Mutations in an antibody Fv designed against the response regulator YesN

The target was YesN, a two-component response regulator from Bacillales, represented by what may be a single domain. The site combined a partly hydrophobic helix with the adjoining loops and strand. All structures and binding effects described here were predicted, and none was measured.

Target sequence: MIKLLIVDDEQIERDAMKAILQRSFPQLIIELAKNGKIAIEKSQVFKPDVMLMDIKMPGMSGLEAIERISEDSSNIKFIMVTAYDSYDYARSAIKLGVRDYLLKPSKLSEIKEIVGKVLNEIEIERSKMNQFTN

Starting design: VH: QVQLVQSGAEVKKPGASVKVSCKASGYTFTKYKIHWVRQAPGQGLEWMGWILPKNGNTNYTQMFQGRVTMTRDTSISTAYMEVSRLRSDDTAVYYCARFGLDYNDEDDEDVWGKGTTVTVSS VL: QSALTQPPSASGSPGQSVTISCTGTSSDIGGGFFLSWYQQHPGKAPKLMIYEVSKRLSGVPDRFSGSKSGNTASLTVSGLQAEDEADYYCSSLARSMTWVFGGGTKLTVL

The two are predicted to dock like this:
Amino acid sequence: MIKLLIVDDEQIERDAMKAILQRSFPQLIIELAKNGKIAIEKSQVFKPDVMLMDIKMPGMSGLEAIERISEDSSNIKFIMVTAYDSYDYARSAIKLGVRDYLLKPSKLSEIKEIVGKVLNEIEIERSKMNQFTN
Amino acid sequence: QVQLVQSGAEVKKPGASVKVSCKASGYTFTKYKIHWVRQAPGQGLEWMGWILPKNGNTNYTQMFQGRVTMTRDTSISTAYMEVSRLRSDDTAVYYCARFGLDYNDEDDEDVWGKGTTVTVSS
Amino acid sequence: QSALTQPPSASGSPGQSVTISCTGTSSDIGGGFFLSWYQQHPGKAPKLMIYEVSKRLSGVPDRFSGSKSGNTASLTVSGLQAEDEADYYCSSLARSMTWVFGGGTKLTVL
Repeated sequence: MIKLLIVDDEQIERDAMKAILQRSFPQLIIELAKNGKIAIEKSQVFKPDVMLMDIKMPGMSGLEAIERISEDSSNIKFIMVTAYDSYDYARSAIKLGVRDYLLKPSKLSEIKEIVGKVLNEIEIERSKMNQFTN
Repeated sequence: QVQLVQSGAEVKKPGASVKVSCKASGYTFTKYKIHWVRQAPGQGLEWMGWILPKNGNTNYTQMFQGRVTMTRDTSISTAYMEVSRLRSDDTAVYYCARFGLDYNDEDDEDVWGKGTTVTVSS
Repeated sequence: QSALTQPPSASGSPGQSVTISCTGTSSDIGGGFFLSWYQQHPGKAPKLMIYEVSKRLSGVPDRFSGSKSGNTASLTVSGLQAEDEADYYCSSLARSMTWVFGGGTKLTVL
């Protein structure tokens, strides 16, 4: 079972994304976080494999949250979610090793493709781990 | 002086695997991604993926997903790239590199290894 | 399989200017401003010349210049010299957070 955390300060956005992903990938375990502090907390407790991290949030930005989580957790795959394709956000994503980048508003097909790719990568990594450890 | 030193040339048969090493020196290995780029004879450059040595996270081009594995050993500042199920069209020079664009300091210079020739022939 | 299109060859006489195009940048991350140009001499690793469209790496002669207009980036080599004979690649960050290279342009100095 792959665990996914949706981080967005807007409840409508969180709920919409959860509905899309739960429908598209029914075997996902999905939790929500309304801000960066809760995302950091859930990175330790829920231990997600994937985070969809909205970048512009009040208080702690999603980029700051990714940086802090990345220092303490080694295997979380981040997908940045933003309304803006700005140079500064893209440079930060490159530096932090973000796996993919979703622009709002996202088409259903784009969400499924990007998230599906990351889920498939996790499945491949787990399959290789099992081969080496059997 | 920042340097990436790669392992020597390899000759492999189709269906085998190859593992190329890339030893870093002159900088903090764990802070910067290592990219792998290959070049078949007479062909262009092809980006394969990167690894972030701090946590081992990787990103691969879709074409190589499932056949490539990038790893590292932080105790010896070495990155590794392994290609499985080799085909004759995997014959190429394989480069490791640290891209200047990956970080924002005064030195935006790339650092490239000299390349490792992998020949896949029956 | 590259999304970045370059002409396969270009040529010029010493002292002339040559422009190499790289098309397909409009869908890339950051509006295509993570575009770079690499020079590669035979048997050598690629060398970064230009980054962020137009910024020259330290030690690169100012006769190398980069620009971008819409979906097309350009590398211009003015005052062409024999040592400029090499392969040239553009590179950019695709939306999937993956790097792509153009197919390369062989520049011949006549």

Residues were numbered sequentially along each chain, without an antibody scheme. Initially, light-chain Phe34, Leu93 and Met97 surrounded target Ile94, whose backbone accepted a hydrogen bond from heavy-chain Lys33, while CDR-H2 met target Gly97 and Arg99.

Step 1. The light chain received valine in place of Ile29 and glycine in place of Leu93. Predicted affinity was far lower, and the starting sequence remained the working design. Ile29 had rested against target Ala90 and Tyr101, and Leu93 against target Ile94. Trimming both hydrophobic side chains may have undermined the interface, but the variant could not be placed reliably.

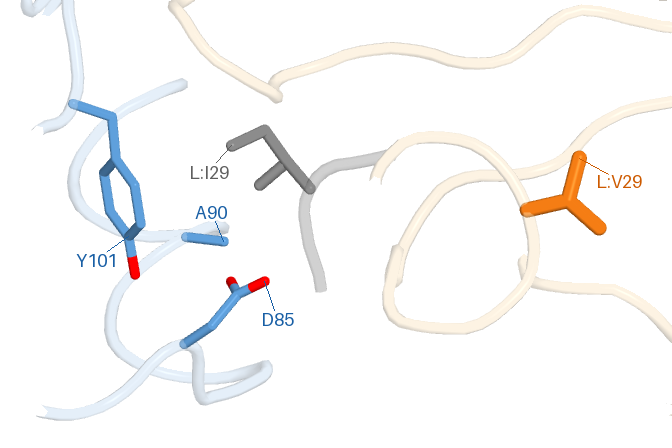
Light-chain valine (orange) in place of Ile29 (gray), overlaid on the earlier pose, with target Asp85, Ala90 and Tyr101 (blue). Here and below, any dashes link polar atoms that lie close in one sampled model; some don't hold up in repeat predictions, and the text doesn't count them.

Step 2. With glutamine in place of heavy-chain Asn59 and serine in place of light-chain Gly31, the Fv was predicted to bind better and became the working design. Gln59 still touched target Arg99 but lost the hydrogen bond, and Ser31 only grazed the target. Light-chain Phe33 gained contact with target Ser86 and Tyr87 as light-chain Ile29 lost its packing, suggesting that CDR-L1 had resettled.

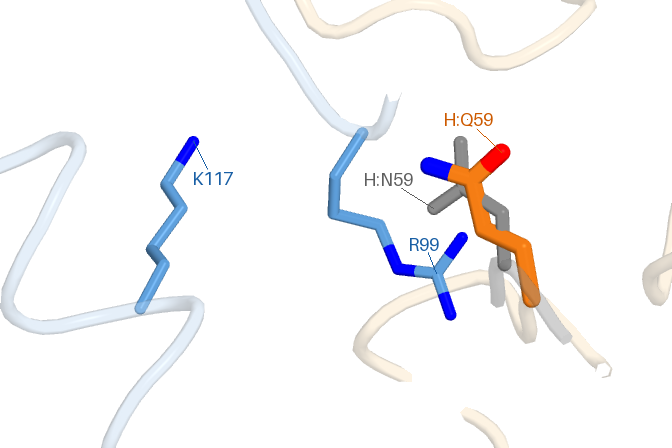
Glutamine in place of heavy-chain Asn59, with target Arg99 and Lys117.

Step 3. Leucine in place of heavy-chain Asn57, tyrosine in place of light-chain Phe34 and isoleucine in place of light-chain Leu93 were together computed to be unfavorable and were dropped. Leu57 met target Asn75, and Ile93 still reached target Ile94. Tyr34, however, lost the phenylalanine's contacts with target Tyr87, Ala90 and Arg91, possibly because its hydroxyl fitted poorly.

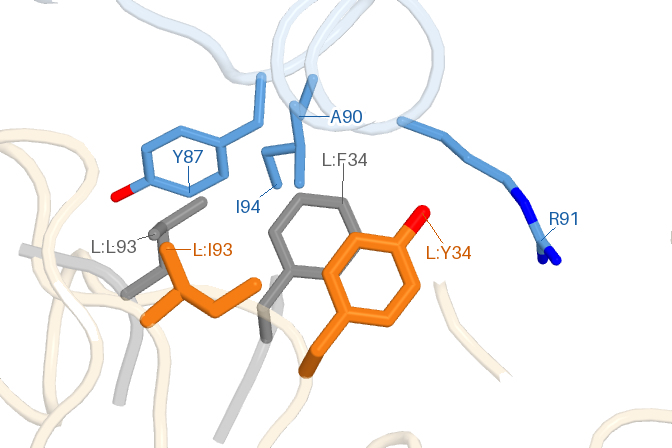
Light-chain tyrosine in place of Phe34 and isoleucine in place of Leu93, with target Tyr87, Ala90, Arg91 and Ile94.

Step 4. Heavy-chain leucine in place of Asn57 and tyrosine in place of Gln59 accompanied methionine in place of light-chain Phe33. The predicted effect was strongly negative, and none was kept. Gln59 had lain against target Arg99, and Phe33 against target Ser86 and Tyr87. Without a dependable model of the new complex, the cause remained unresolved.

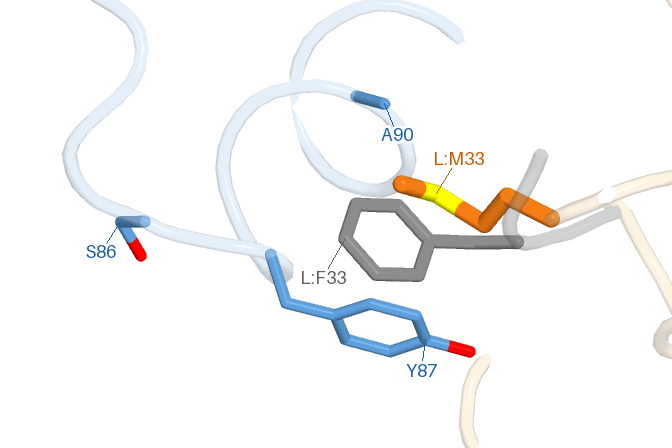
Methionine in place of light-chain Phe33, with target Ser86, Tyr87 and Ala90.

Step 5. The heavy chain took isoleucine in place of Thr58, tyrosine in place of Leu101 and glutamine in place of Tyr103. Predicted affinity was about the same, so the working design stood. Ile58 kept the backbone hydrogen bond to target Arg99 and reached target Glu125. Tyr101 bonded through its backbone to target Arg91 and leaned on target Ile94, while Gln103 stayed peripheral. The added contacts brought no net benefit.

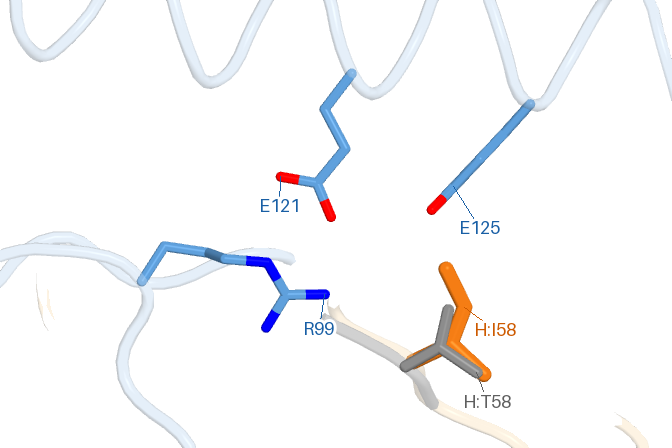
Isoleucine in place of heavy-chain Thr58, with target Arg99, Glu121 and Glu125.

Step 6. Glutamine in place of heavy-chain Lys33, a single mutation, gave higher predicted affinity and was carried forward. Gln33 preserved the hydrogen bond to the target Ile94 backbone and also packed against that residue. Heavy-chain Leu101 engaged target Tyr87, Arg91 and Lys95, although light-chain Glu52 lost its salt bridge to Arg91. A neutral side chain probably suited this hydrophobic spot, flanked by basic residues, better than lysine did.

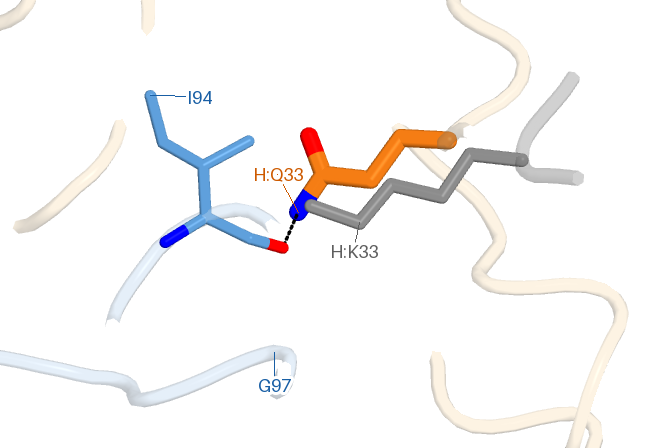
Glutamine in place of heavy-chain Lys33, with target Ile94 and Gly97.

Step 7. Tyrosine in place of light-chain Phe33 was computed to be neutral and was not adopted. The ring still covered target Ser86 and Tyr87 but no longer Asp85, and the added hydroxyl apparently found no hydrogen-bond partner on the target.

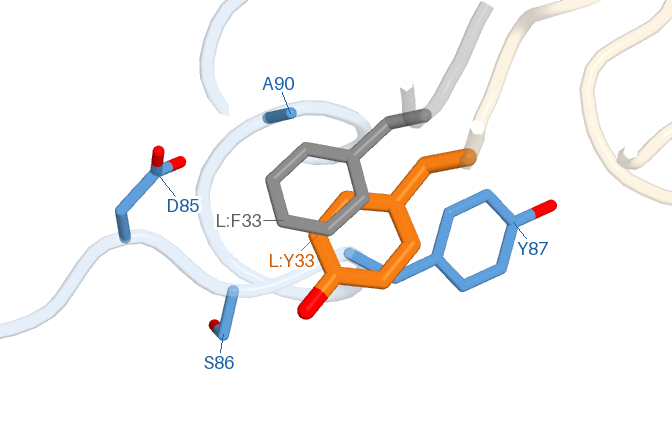
Tyrosine in place of light-chain Phe33, with target Asp85, Ser86, Tyr87 and Ala90.

Step 8. Serine in place of heavy-chain Lys54 and glycine in place of light-chain Ser31 left predicted affinity essentially unchanged, and neither was retained. Ser54 gave up a marginal contact with target Glu71, while Gly31, like the serine, only brushed target Asp85. Neither replaced side chain appeared to contribute much.

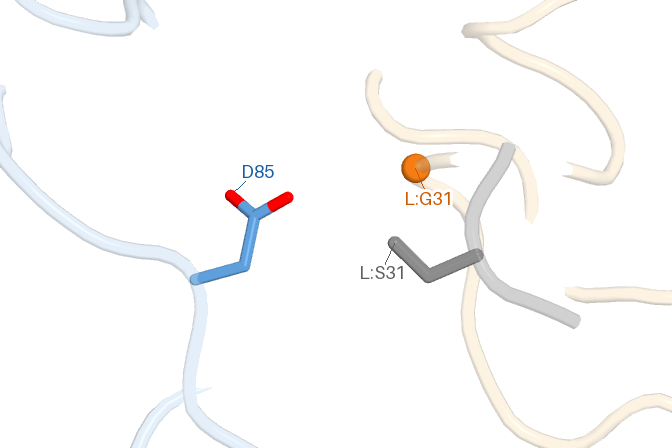
Glycine in place of light-chain Ser31, with target Asp85.

Step 9. For isoleucine in place of heavy-chain Leu101 with threonine in place of light-chain Phe33, the predicted effect was negligible, and the working design stayed. Ile101, similarly hydrophobic, maintained contact with target Arg91, Ile94 and Lys95. The smaller Thr33 held target Tyr87 but lost Asp85 and Ser86, perhaps offset by new heavy-chain contacts elsewhere.

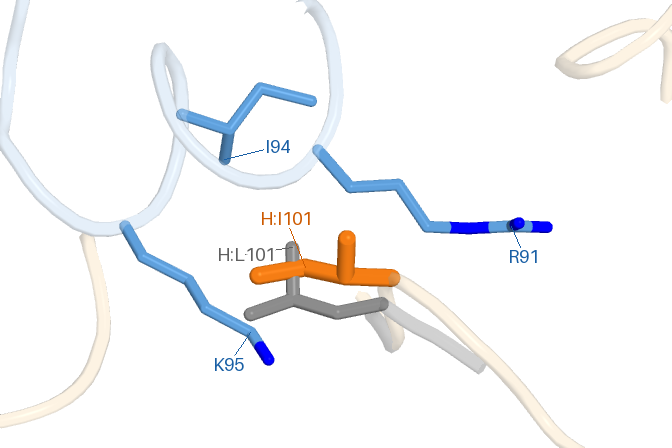
Isoleucine in place of heavy-chain Leu101, with target Arg91, Ile94 and Lys95.

Step 10. A variant with light-chain tyrosine in place of Arg95 and alanine in place of Met97 was predicted to bind far worse and was discarded. Arg95 had touched target Leu103, whereas Met97 had spanned target Ala93, Ile94, Arg99, Asp100 and Tyr101. Alanine probably could not fill that space, although no reliable complex emerged and the tyrosine may also have contributed.

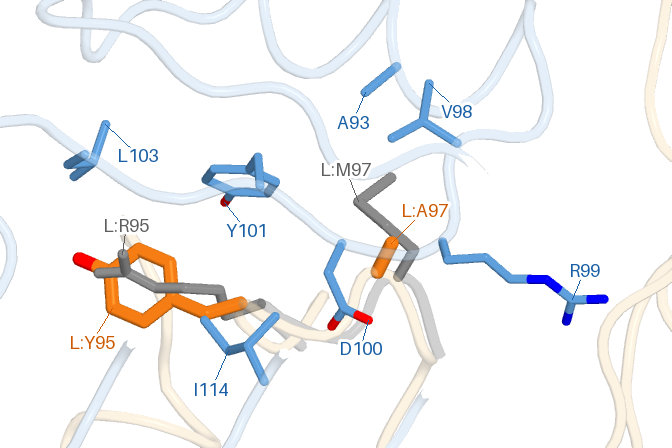
Light-chain alanine in place of Met97 and tyrosine in place of Arg95, with target Ala93, Arg99, Tyr101 and Leu103.

Step 11. The heavy chain received asparagine in place of Gln59, histidine in place of Tyr103 and glutamine in place of Glu109. The predicted effect was positive, and all three entered the working design. The restored Asn59 stayed against target Arg99, and positions 103 and 109 made no persistent target contact before or after. Heavy-chain Trp50, Leu52 and Asn57 gained contacts with target Val98, Gly97 and Ile76, respectively, suggesting an indirect benefit that could not be assigned to one mutation.

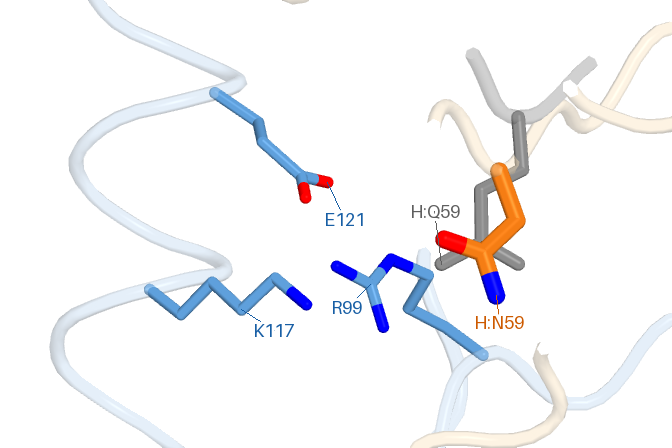
Asparagine in place of heavy-chain Gln59, with target Arg99, Lys117 and Glu121.

Step 12. Histidine in place of heavy-chain Asn55 and alanine in place of light-chain Leu93 were jointly computed to be neutral and were set aside. Where asparagine had only skimmed the surface, His55 hydrogen-bonded to the target Ser70 backbone and met target Glu71. Ala93 lost contact with target Ile94, so a gain and a loss may have cancelled.

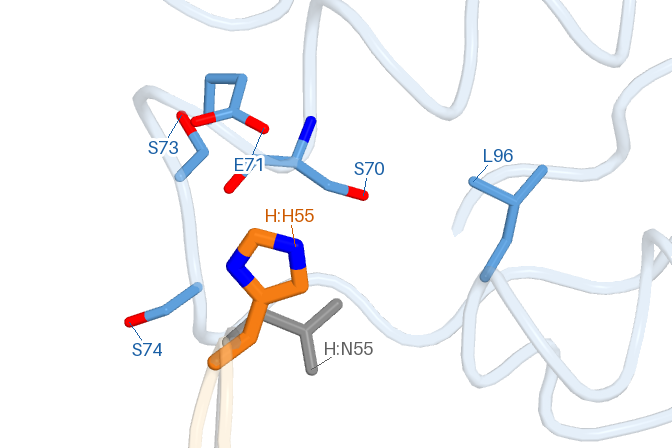
Histidine in place of heavy-chain Asn55, with target Ser70, Glu71 and Ser74.

Step 13. With tyrosine in place of each of light-chain Phe33, Ser96 and Met97, predicted affinity was similar, and the working design was unchanged. Tyr33 kept the same partners. Tyr96 reached target Glu113, Ile114 and Lys117, and Tyr97 covered the methionine's whole patch plus target Val98, suggesting room for another large side chain. Several heavy-chain contacts were lost, possibly balancing these gains.

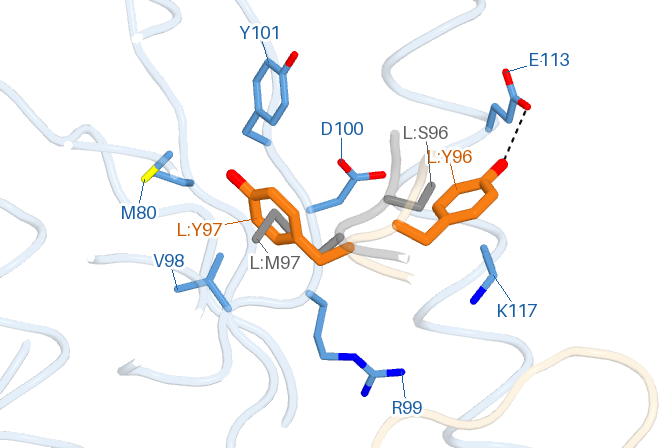
Tyrosines in place of light-chain Ser96 and Met97, with target Val98, Asp100, Tyr101 and Glu113.

Step 14. An Fv carrying glutamine in place of heavy-chain Asn57 and valine in place of light-chain Phe34 was predicted to bind about equally well and was not taken forward. The longer Gln57 hydrogen-bonded to the target backbone at Ser74 as well as Ile76. The smaller Val34 retained target Tyr87 but lost Ala90 and Ile94, which may have offset the extra bond.

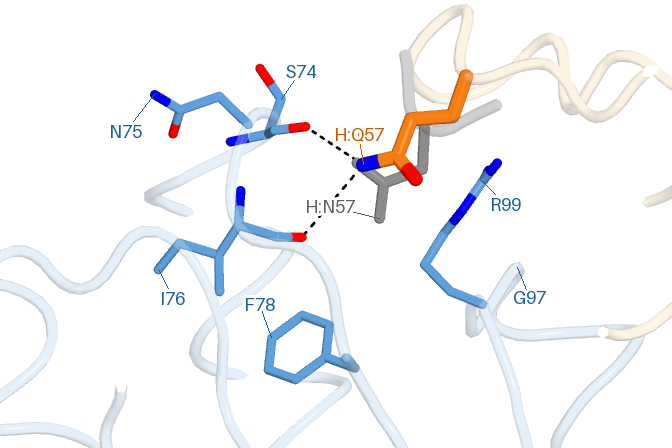
Glutamine in place of heavy-chain Asn57, with target Ser74, Asn75 and Ile76.

Step 15. Proline in place of heavy-chain Gln33 was combined with light-chain arginine in place of Phe33 and histidine in place of Ser96. Predicted affinity hardly moved, and none was kept. Pro33 lost the hydrogen bond to target Ile94 but still packed there, hinting that the bond was dispensable. His96 kept the serine's bonds to target Arg99 and Asp100. Arg33 held target Tyr87 but brought a positive charge near target Arg91.

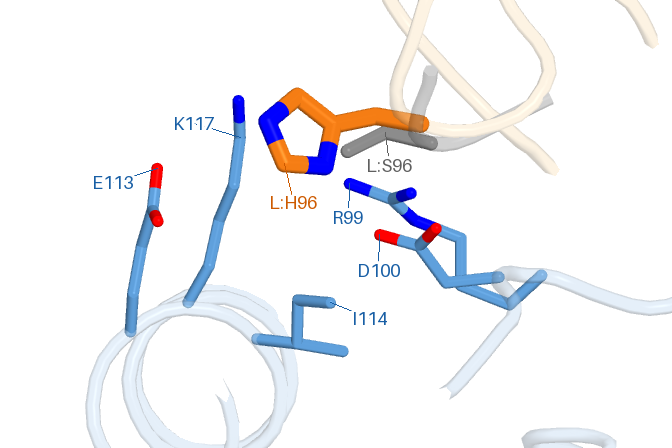
Histidine in place of light-chain Ser96, with target Arg99, Asp100 and Glu113.

The best design was that of step 11, predicted to bind far better than the start. It differed by heavy-chain Gln33, His103 and Gln109 and light-chain Ser31, and its interface was modelled with confidence.

Final design: VH: QVQLVQSGAEVKKPGASVKVSCKASGYTFTKYQIHWVRQAPGQGLEWMGWILPKNGNTNYTQMFQGRVTMTRDTSISTAYMEVSRLRSDDTAVYYCARFGLDHNDEDDQDVWGKGTTVTVSS VL: QSALTQPPSASGSPGQSVTISCTGTSSDIGSGFFLSWYQQHPGKAPKLMIYEVSKRLSGVPDRFSGSKSGNTASLTVSGLQAEDEADYYCSSLARSMTWVFGGGTKLTVL

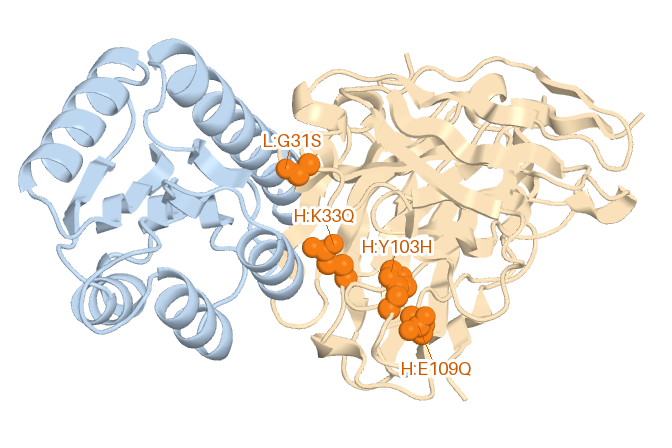
The final complex, with the target pale blue, the binder pale orange and side chains differing from the start as orange spheres.

Overall, the predictions favored uncharged packing around target Ile94. The clearest evidence was at heavy-chain position 33, where glutamine outperformed lysine. Hydrophobic residues at heavy-chain 101 and light-chain 34 and 93 completed this cluster, along with a large side chain, methionine or tyrosine, at light-chain 97. Beside it, heavy-chain Trp50 and Leu52 covered the target loop around Gly97, an amide at heavy-chain 57 bonded to the target Ile76 backbone, and heavy-chain Asn59 and light-chain Ser96 met target Arg99. Light-chain position 33 tolerated several side chains that kept contact with target Tyr87.

The predictions disfavored shrinking light-chain 29 and 93 together, and pairing light-chain Ala97 with Tyr95. They also disfavored both combinations containing heavy-chain Leu57, although none of these mutations was tested alone. Extra contacts at the rim, often accompanied by losses elsewhere, generally left predicted affinity unchanged.